A methionine flanked by two aspartates stands out in this binding site on an elongation factor EFTu/EF1A C-terminal domain-containing protein from Strongyloidea. The binder is a nanobody, and both chains are numbered sequentially, without an antibody numbering scheme. Every structure and effect on binding here is a presumably reasonable guess from structure prediction, and none has been measured.

Target: MALMSVSSKPLCCHRFVASLFLLSHSASHICVGFQATVCIGSVRQTAAIVDMDRPFLEQGKWATVMFELMSAPEHIRSGTPLILRQGRTKGMGEVINVIED

Starting nanobody: QVQLQESGGGLVQAGGSLTLSCAVSGLKSSINRNGWFRQAPGKEREFVAAINTLIGTTYYTDSVKGRFTISRDNAKNTVFLQMNSLKPEDTAVYYCAADTKIRLRGLFGESDYSYWGQGTQVTVSS

The predicted pose of the binder on its target:
Amino acid sequence: MALMSVSSKPLCCHRFVASLFLLSHSASHICVGFQATVCIGSVRQTAAIVDMDRPFLEQGKWATVMFELMSAPEHIRSGTPLILRQGRTKGMGEVINVIED
Amino acid sequence: QVQLQESGGGLVQAGGSLTLSCAVSGLKSSINRNGWFRQAPGKEREFVAAINTLIGTTYYTDSVKGRFTISRDNAKNTVFLQMNSLKPEDTAVYYCAADTKIRLRGLFGESDYSYWGQGTQVTVSS
């Protein structure tokens, strides 16, 4: 089973699913392929959007997003707040589920 | 061999209830979505309900909202469709479907599912 329950422990992963609210962005929207720094507790590294529940995400809107960590796997817990930053792009959200390695 | 086996179909009076279940066997990968489709005589198979197990979200076609509930028992690798307030228009062969791809979209089309059951008949009499 790849699904993480509402868990008391973090799981090692390269991919995770999060809710994301796009606070600001210099272009009209973001979509699959966008890369940004994600901050999840003590985790800070570049992640790419590899899937979304909609074709694109505009400023002021929510999407469910699958991220892939670009450097190394990390230990991530569902429910942890997420901050996204890249240049003038800012977003916030929460980890929903972790795809365990 | 992967097998999806529907059960729980049958004949019921209008206003009645049925619970369909679908047991999955022989699958090596985790199921990340389940769906129910139905086909009435002379019609195309249509989407009924889906669950995206990656995020726990359920989806329903408009004609069944509030009456049908999809759920999943991960321990038994079984998906359910609780059908309440049944109408003659719900008469159809019901098919369960499953897929293992890790995706957030694509829950409503037949092409979104790689594995299918053989179907179970639901007949709702007036």

At the start, the binder's CDR3 lays Leu104 against target Val17, Asp51 to Asp53, and Thr64 to Met66, with Ile102 and Arg105 touching nearby. In CDR2, Ile55 meets target Thr64 and Ile96, and Leu54 makes a backbone hydrogen bond to target Asn97. Each variant is compared with the baseline, the best design up to that point. All mutations are in the binder.

What happens with leucine in place of Thr53 in CDR2 and phenylalanine in place of Leu104 in CDR3? Predicted binding is much weaker, and the baseline stays. No reliable pose emerges. Thr53 only grazed target Asn97, whereas Leu104 was closely surrounded, so a poorly fitting aromatic ring is the likelier cause.

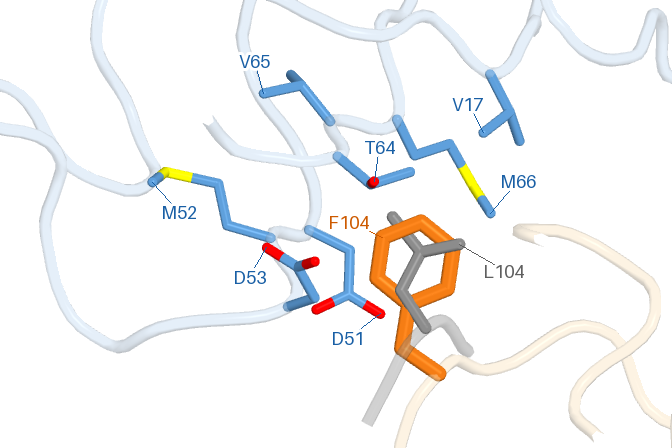
Phenylalanine in place of Leu104 near target Val17, Met52 and Met66, with the old side chain gray, the new one orange and target residues blue. Here and below, any dashes link polar atoms that lie close in one sampled model; some don't hold up in repeat predictions, and the text doesn't count them.

How does leucine in place of Thr53 fare with arginine in place of Thr57, both in CDR2? This variant is expected to be a stronger binder and becomes the baseline. Leu53 still only brushes target Asn97. Thr57 had no steady partner, but the long, positive Arg57 forms a salt bridge with target Asp53 and a hydrogen bond to Thr64, plausibly explaining the gain. Binder Arg103 also comes to rest against target Asp51.

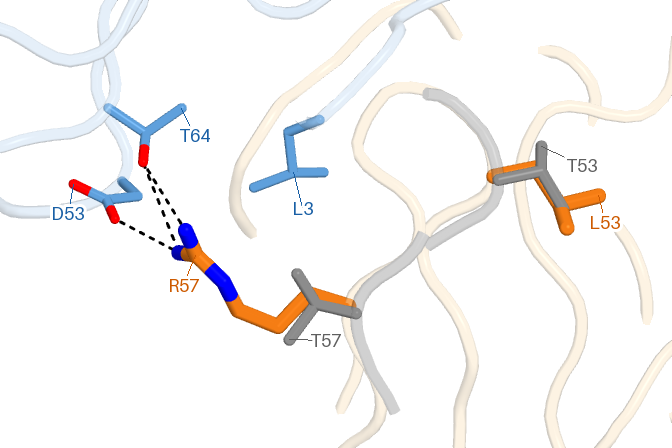
Arginine in place of Thr57 and leucine in place of Thr53, with target Leu3, Asp53 and Thr64.

What if CDR1 takes arginine in place of Ser30, tyrosine in place of Asn32 and methionine in place of Asn34? Computed binding goes up, and all three are carried forward. The old residues had no steady target contacts. In a shifted pose, Arg30 and Tyr32 lie against target Met4, and Met34 grazes Leu3. Binder Ile31 now touches target Leu3 and forms backbone-to-backbone hydrogen bonds with Ala2 and Met4. Engaging this greasy N-terminus seems to outweigh Arg103 losing target Asp51, though no single mutation can be credited.

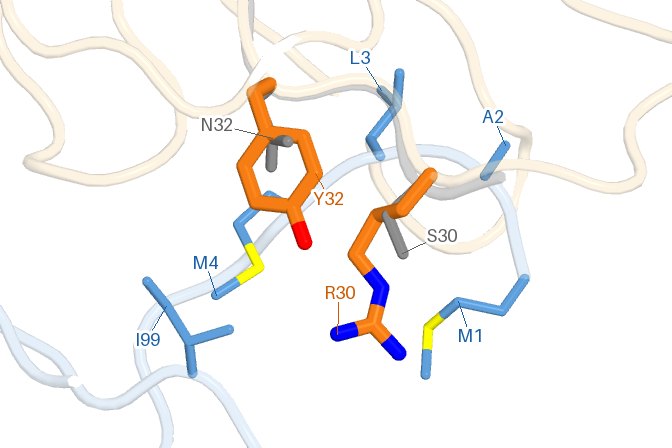
Arginine in place of Ser30 and tyrosine in place of Asn32 near target Met1 to Met4, with the old binder laid onto the new pose.

Next, what of valine in place of Leu53 and threonine in place of CDR3's Ile102? The modelled interaction gets far weaker, so neither is kept. Thr102 retains contact with target Met66 and Ile99. Leu53 had settled against target Leu3 and Met4, but the shorter valine only skims Met4 and Asn97. Binder Ile31 loses its backbone bonds and Tyr32 leaves target Met4, suggesting that Leu53 helps support CDR1's grip.

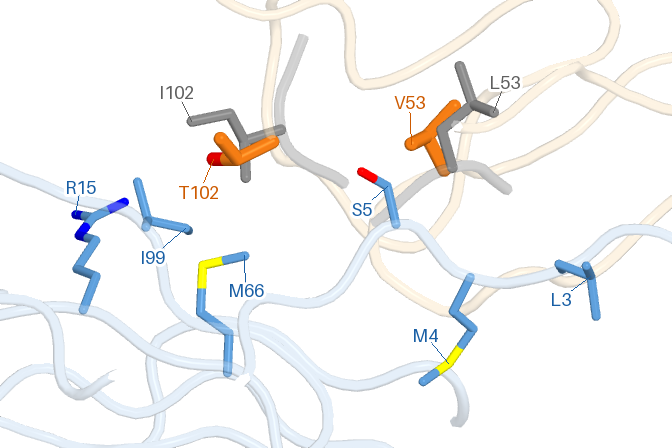
Threonine in place of Ile102 and valine in place of Leu53, with target Leu3, Met4, Met66 and Ile99.

How does CDR3 respond to serine in place of Arg103 and lysine in place of Arg105? The variant is predicted to bind more weakly and is dropped. Position 103 hardly reaches target Asp51 either way. Lys105 trades arginine's contact along target Met52 to Arg54 for a salt bridge to Asp51 and a hydrogen bond to Met52's backbone. These apparently cannot offset distant losses: Ile31's backbone bonds and Leu53's contact with target Met4.

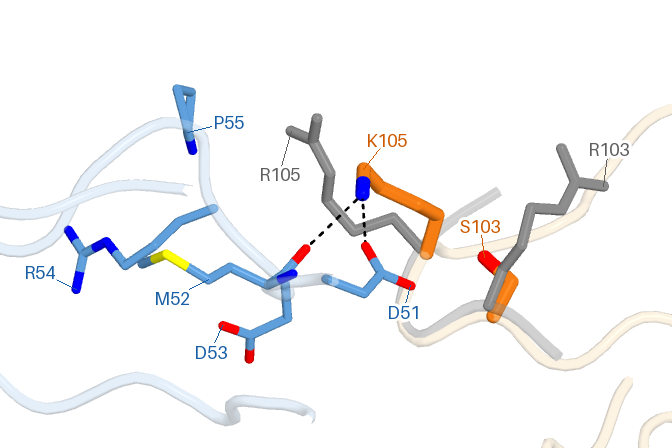
Lysine in place of Arg105 and serine in place of Arg103, beside target Asp51 to Pro55.

What follows from valine in place of Ile102 and tryptophan in place of Leu104? Computed binding falls sharply, leaving the baseline unchanged. The complex has no dependable pose. Valine may reach target Met66 and Ile99 less well, and tryptophan may be awkwardly large for leucine's niche.

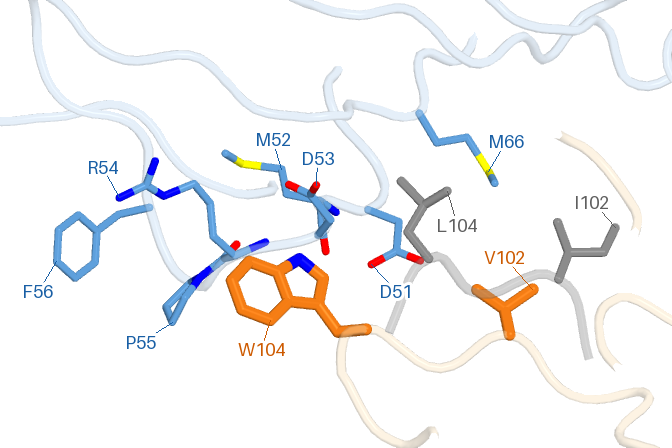
Tryptophan in place of Leu104 and valine in place of Ile102, laid onto the earlier pose near target Asp51 to Phe56 and Met66.

What about alanine in place of Arg33 in CDR1 and lysine in place of Gly109 in CDR3? This variant is superior by the score and becomes the baseline. Neither position steadily touches the target before or after, and Leu104 loses its backbone hydrogen bond to target Asp51. The contacts do not explain the gain.

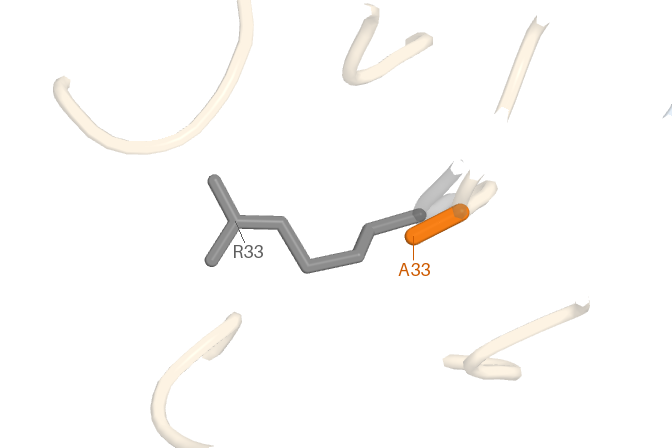
Alanine in place of Arg33, with no target residue close enough to draw.

Suppose asparagine goes in place of CDR1's Leu27, and lysine in place of Leu104? A much weaker binder is expected, and both are discarded. The binder cannot be placed with confidence. Leu27 had no steady target contact, so suspicion falls on putting a charge among target Val17, Met52 and Met66, despite the nearby aspartates.

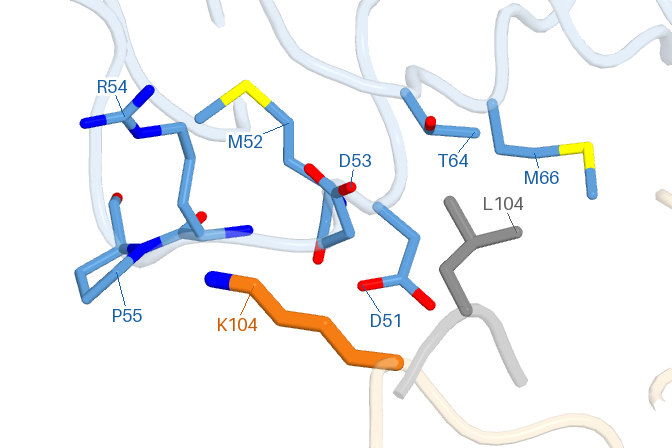
Lysine in place of Leu104, laid onto the earlier pose near target Asp51, Met52, Asp53 and Met66.

What results from tryptophan in place of Leu104 with aspartate in place of Arg105? Computed binding drops steeply, and the baseline stands. Trp104 keeps most of leucine's neighbours and even forms hydrogen bonds to target Asp51 and Met52's backbone. However, Asp105 loses arginine's contact with target Asp53, perhaps through charge repulsion, and binder Ile102 leaves target Ile99.

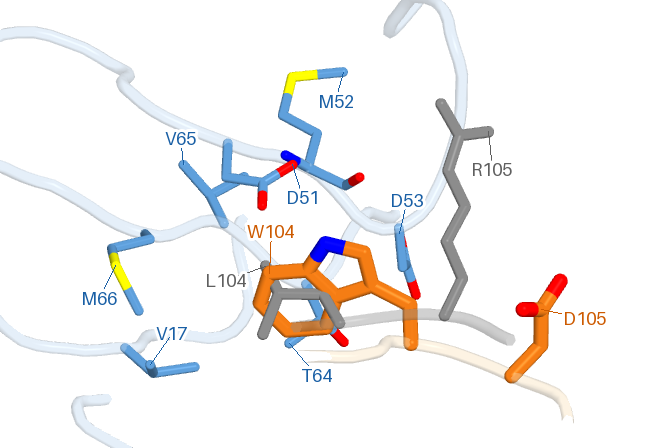
Tryptophan in place of Leu104 and aspartate in place of Arg105, with target Val17, Asp51 to Asp53 and Met66.

And valine in place of Leu104 with proline in place of Arg105? The variant is far inferior by the score and is set aside. No trustworthy pose remains. Valine may underfill the niche, while proline removes a positive charge beside target Asp53 and could distort CDR3.

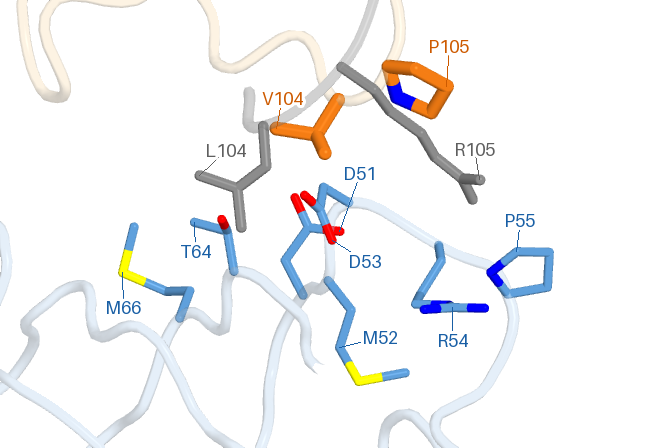
Valine in place of Leu104 and proline in place of Arg105, laid onto the earlier pose near target Asp51 to Pro55.

How does CDR2 fare with glycine in place of Leu54 and tyrosine in place of Arg57? It leaves the nanobody predicted to bind far more weakly, so the baseline holds. The pose becomes uncertain. Glycine removes the side chain that touched target Met4, Val17 and Asn97, and neutral tyrosine cannot form the salt bridge to target Asp53. Either loss could matter.

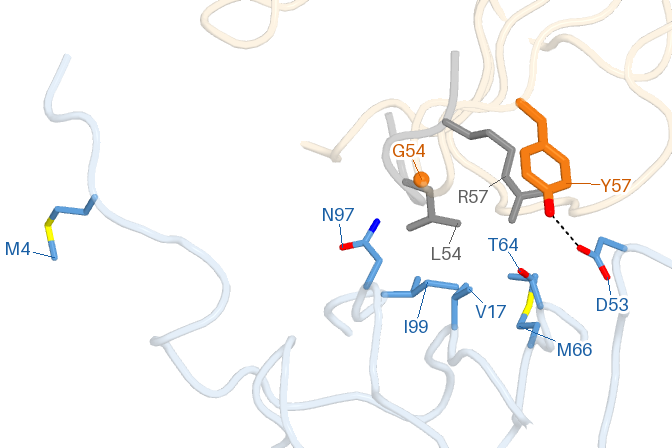
Glycine in place of Leu54 and tyrosine in place of Arg57, with target Met4, Val17, Asp53 and Asn97.

What comes of proline in place of Leu27 and asparagine in place of Ile102? The modelled interaction weakens greatly, and neither is retained. No convincing pose is found. Polar asparagine is probably a poor partner for target Ile99, and proline might reshape CDR1 without touching the target.

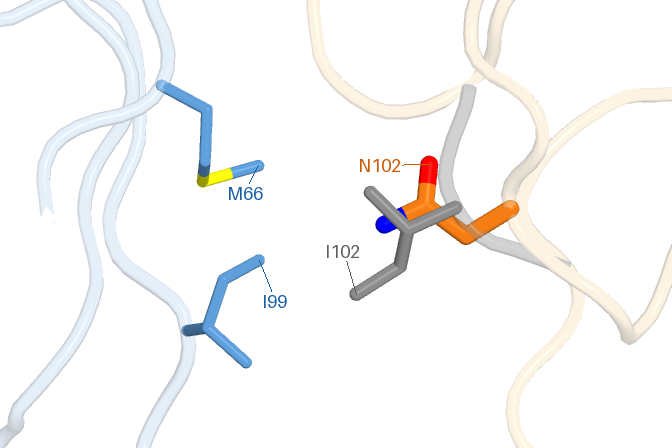
Asparagine in place of Ile102, laid onto the earlier pose near target Met66 and Ile99.

What happens with leucine in place of Ile31, valine in place of Leu53 and aspartate in place of Ile102? Computed binding goes far down, and the variant is dropped. Its placement is unreliable. Ile31 and Leu53 both touched target Leu3, and Ile102 touched Ile99, so reshaping one greasy contact while charging another may be too disruptive.

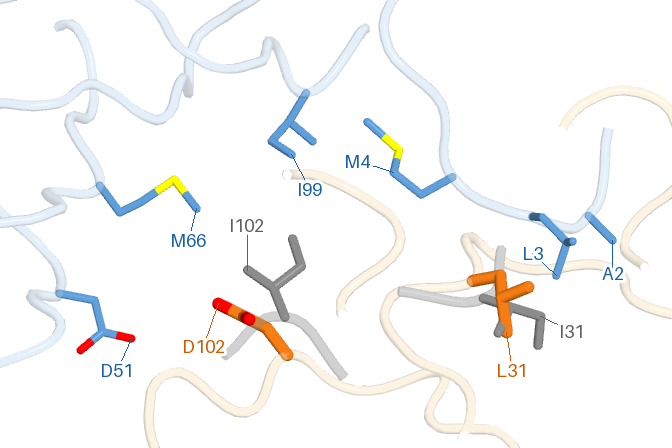
Aspartate in place of Ile102 and leucine in place of Ile31, laid onto the earlier pose near target Ala2 to Met4 and Ile99.

What about tyrosine in place of Arg30, methionine in place of Tyr32 and tryptophan in place of Leu53? This is expected to be a far weaker binder, and the baseline remains. The prediction settles on no clear pose. All three old residues touched target Met4, and the replacements are fairly hydrophobic, so shape probably matters as well as greasiness.

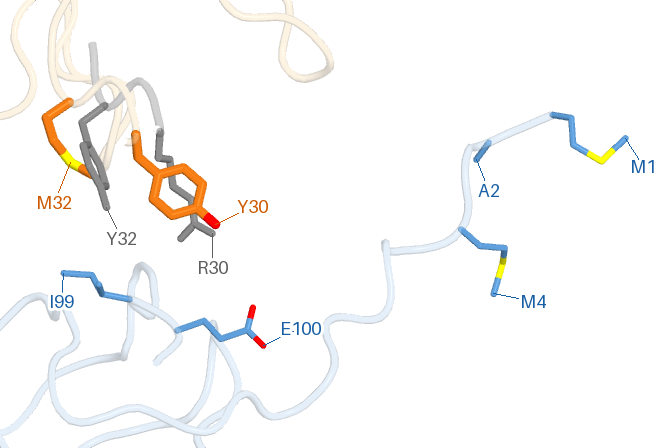
Tyrosine in place of Arg30 and methionine in place of Tyr32, with target Met1, Ala2 and Met4.

How do glutamate in place of Tyr32 and tyrosine in place of Leu53 fare? Predicted binding is much weaker, so both are left behind. The pose shifts and neither new residue holds the target, while binder Arg30 leaves target Met4 and Ile31 leaves Ala2. A carboxylate and a bulky ring seem ill suited to this nonpolar segment.

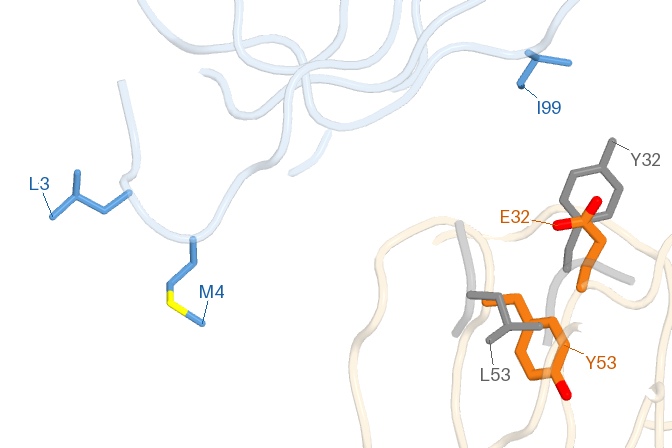
Tyrosine in place of Leu53 and glutamate in place of Tyr32, with target Leu3, Met4 and Ile99.

And tyrosine in place of both Leu53 and Arg57? The variant is greatly inferior by the score and is not kept. In a shifted pose, Tyr53 gives up target Leu3 and Met4 and merely brushes Asn97. Tyr57 only grazes target Asp53 and Thr64, without arginine's polar bonds. CDR1 loosens too, so both ends of the interface appear to suffer.

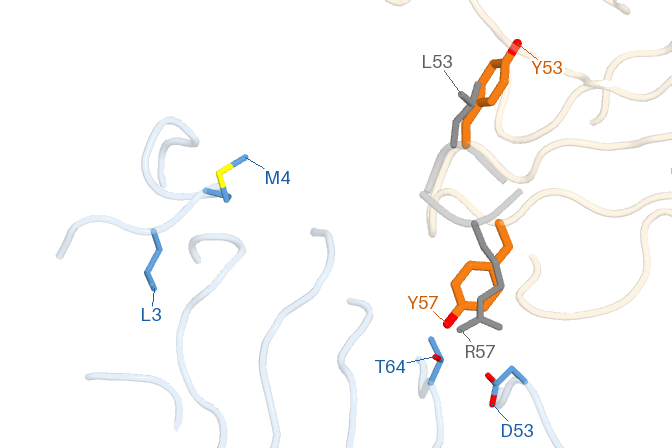
Tyrosine in place of both Arg57 and Leu53, with target Leu3, Met4, Asp53 and Thr64.

What if phenylalanine goes in place of Arg30 and alanine in place of Leu53? The modelled interaction gets much weaker, and the baseline stays. As the pose shifts, Phe30 loses target Met4, Ala53 just skims Asn97, and binder Ile31 releases target Ala2 and Leu3. Alanine is probably too short, and small contact gains in CDR3 do not compensate.

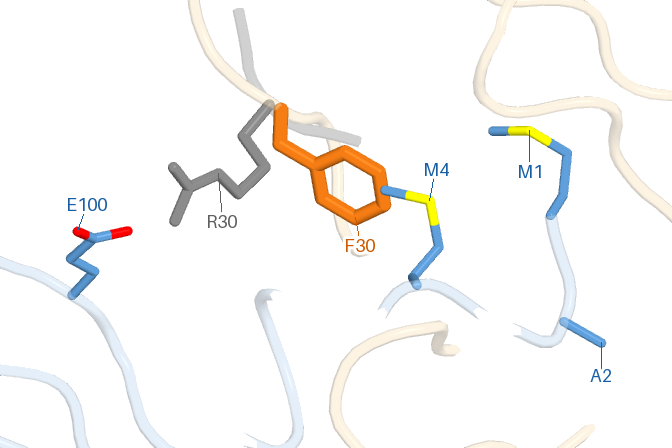
Phenylalanine in place of Arg30, with target Met1, Ala2, Met4 and Glu100.

What follows from arginine in place of CDR1's Ser29, valine in place of Leu53 and asparagine in place of CDR3's Phe108? Computed binding falls a long way, and none is adopted. The pose shifts, with no steady contact from any new residue, and binder Arg30 and Ile31 lose ground on the target's N-terminus. Ser29 only brushed target Ala2 and Phe108 had no steady partner, so losing Leu53 is the most direct explanation.

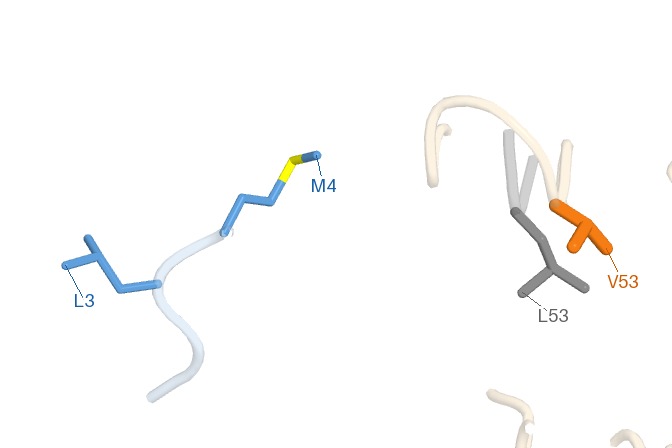
Valine in place of Leu53, with target Leu3 and Met4.

How does CDR1 fare with serine in place of Arg30, leucine in place of Ile31 and glutamate in place of Tyr32? The variant is predicted to bind far more weakly and is discarded. It adopts a different pose, and the three positions lose their hold on target Ala2 to Met4. Glu32 finds a salt bridge with target Arg15, apparently a poor exchange.

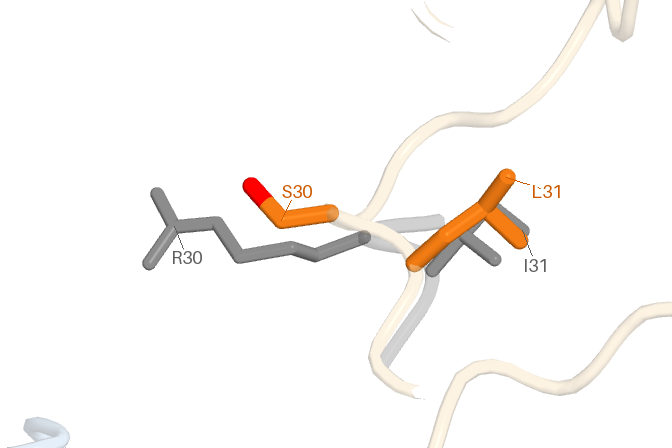
Leucine in place of Ile31 and serine in place of Arg30, with the old binder laid onto the new pose and no target residue close enough to draw.

The best design overall is the variant that introduced Ala33 and Lys109, which also carries Arg30, Tyr32, Met34, Leu53 and Arg57. It is predicted to bind far more tightly than the starting nanobody, with a confidently modelled interface.

Final nanobody: QVQLQESGGGLVQAGGSLTLSCAVSGLKSRIYAMGWFRQAPGKEREFVAAINLLIGRTYYTDSVKGRFTISRDNAKNTVFLQMNSLKPEDTAVYYCAADTKIRLRGLFKESDYSYWGQGTQVTVSS

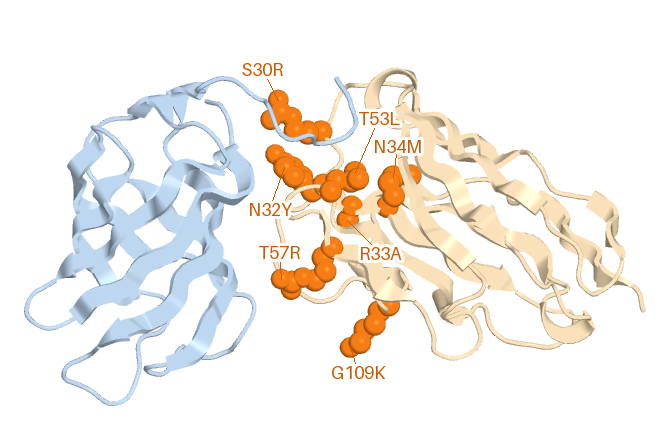
The final complex, with the target pale blue, the binder pale orange and side chains that differ from the start as orange spheres.

The predictions favor a binder that covers the target's strands and also holds its N-terminus. Target Ala2 to Met4 takes backbone hydrogen bonds from binder Ile31 and nonpolar contact from Arg30, Tyr32, Met34, Leu53 and Leu54, with framework Arg72 and Asn77 adding hydrogen bonds. On the strands, the favored residues are aliphatic: binder Leu104 among target Val17, Met52 and Met66, Ile55 against target Ile96, and Ile102 against target Ile99. Beside target Asp53, long positive side chains are favored, as in binder Arg57 and Arg105.

The predictions argue against smaller or aromatic replacements for Leu53 or Leu104, charge at 104, polar residues at 102, and acids at 32 or 105. They also disfavor gaining a salt bridge at the cost of the N-terminal contacts. Because mutations always came in groups, each preference at a single position remains an inference.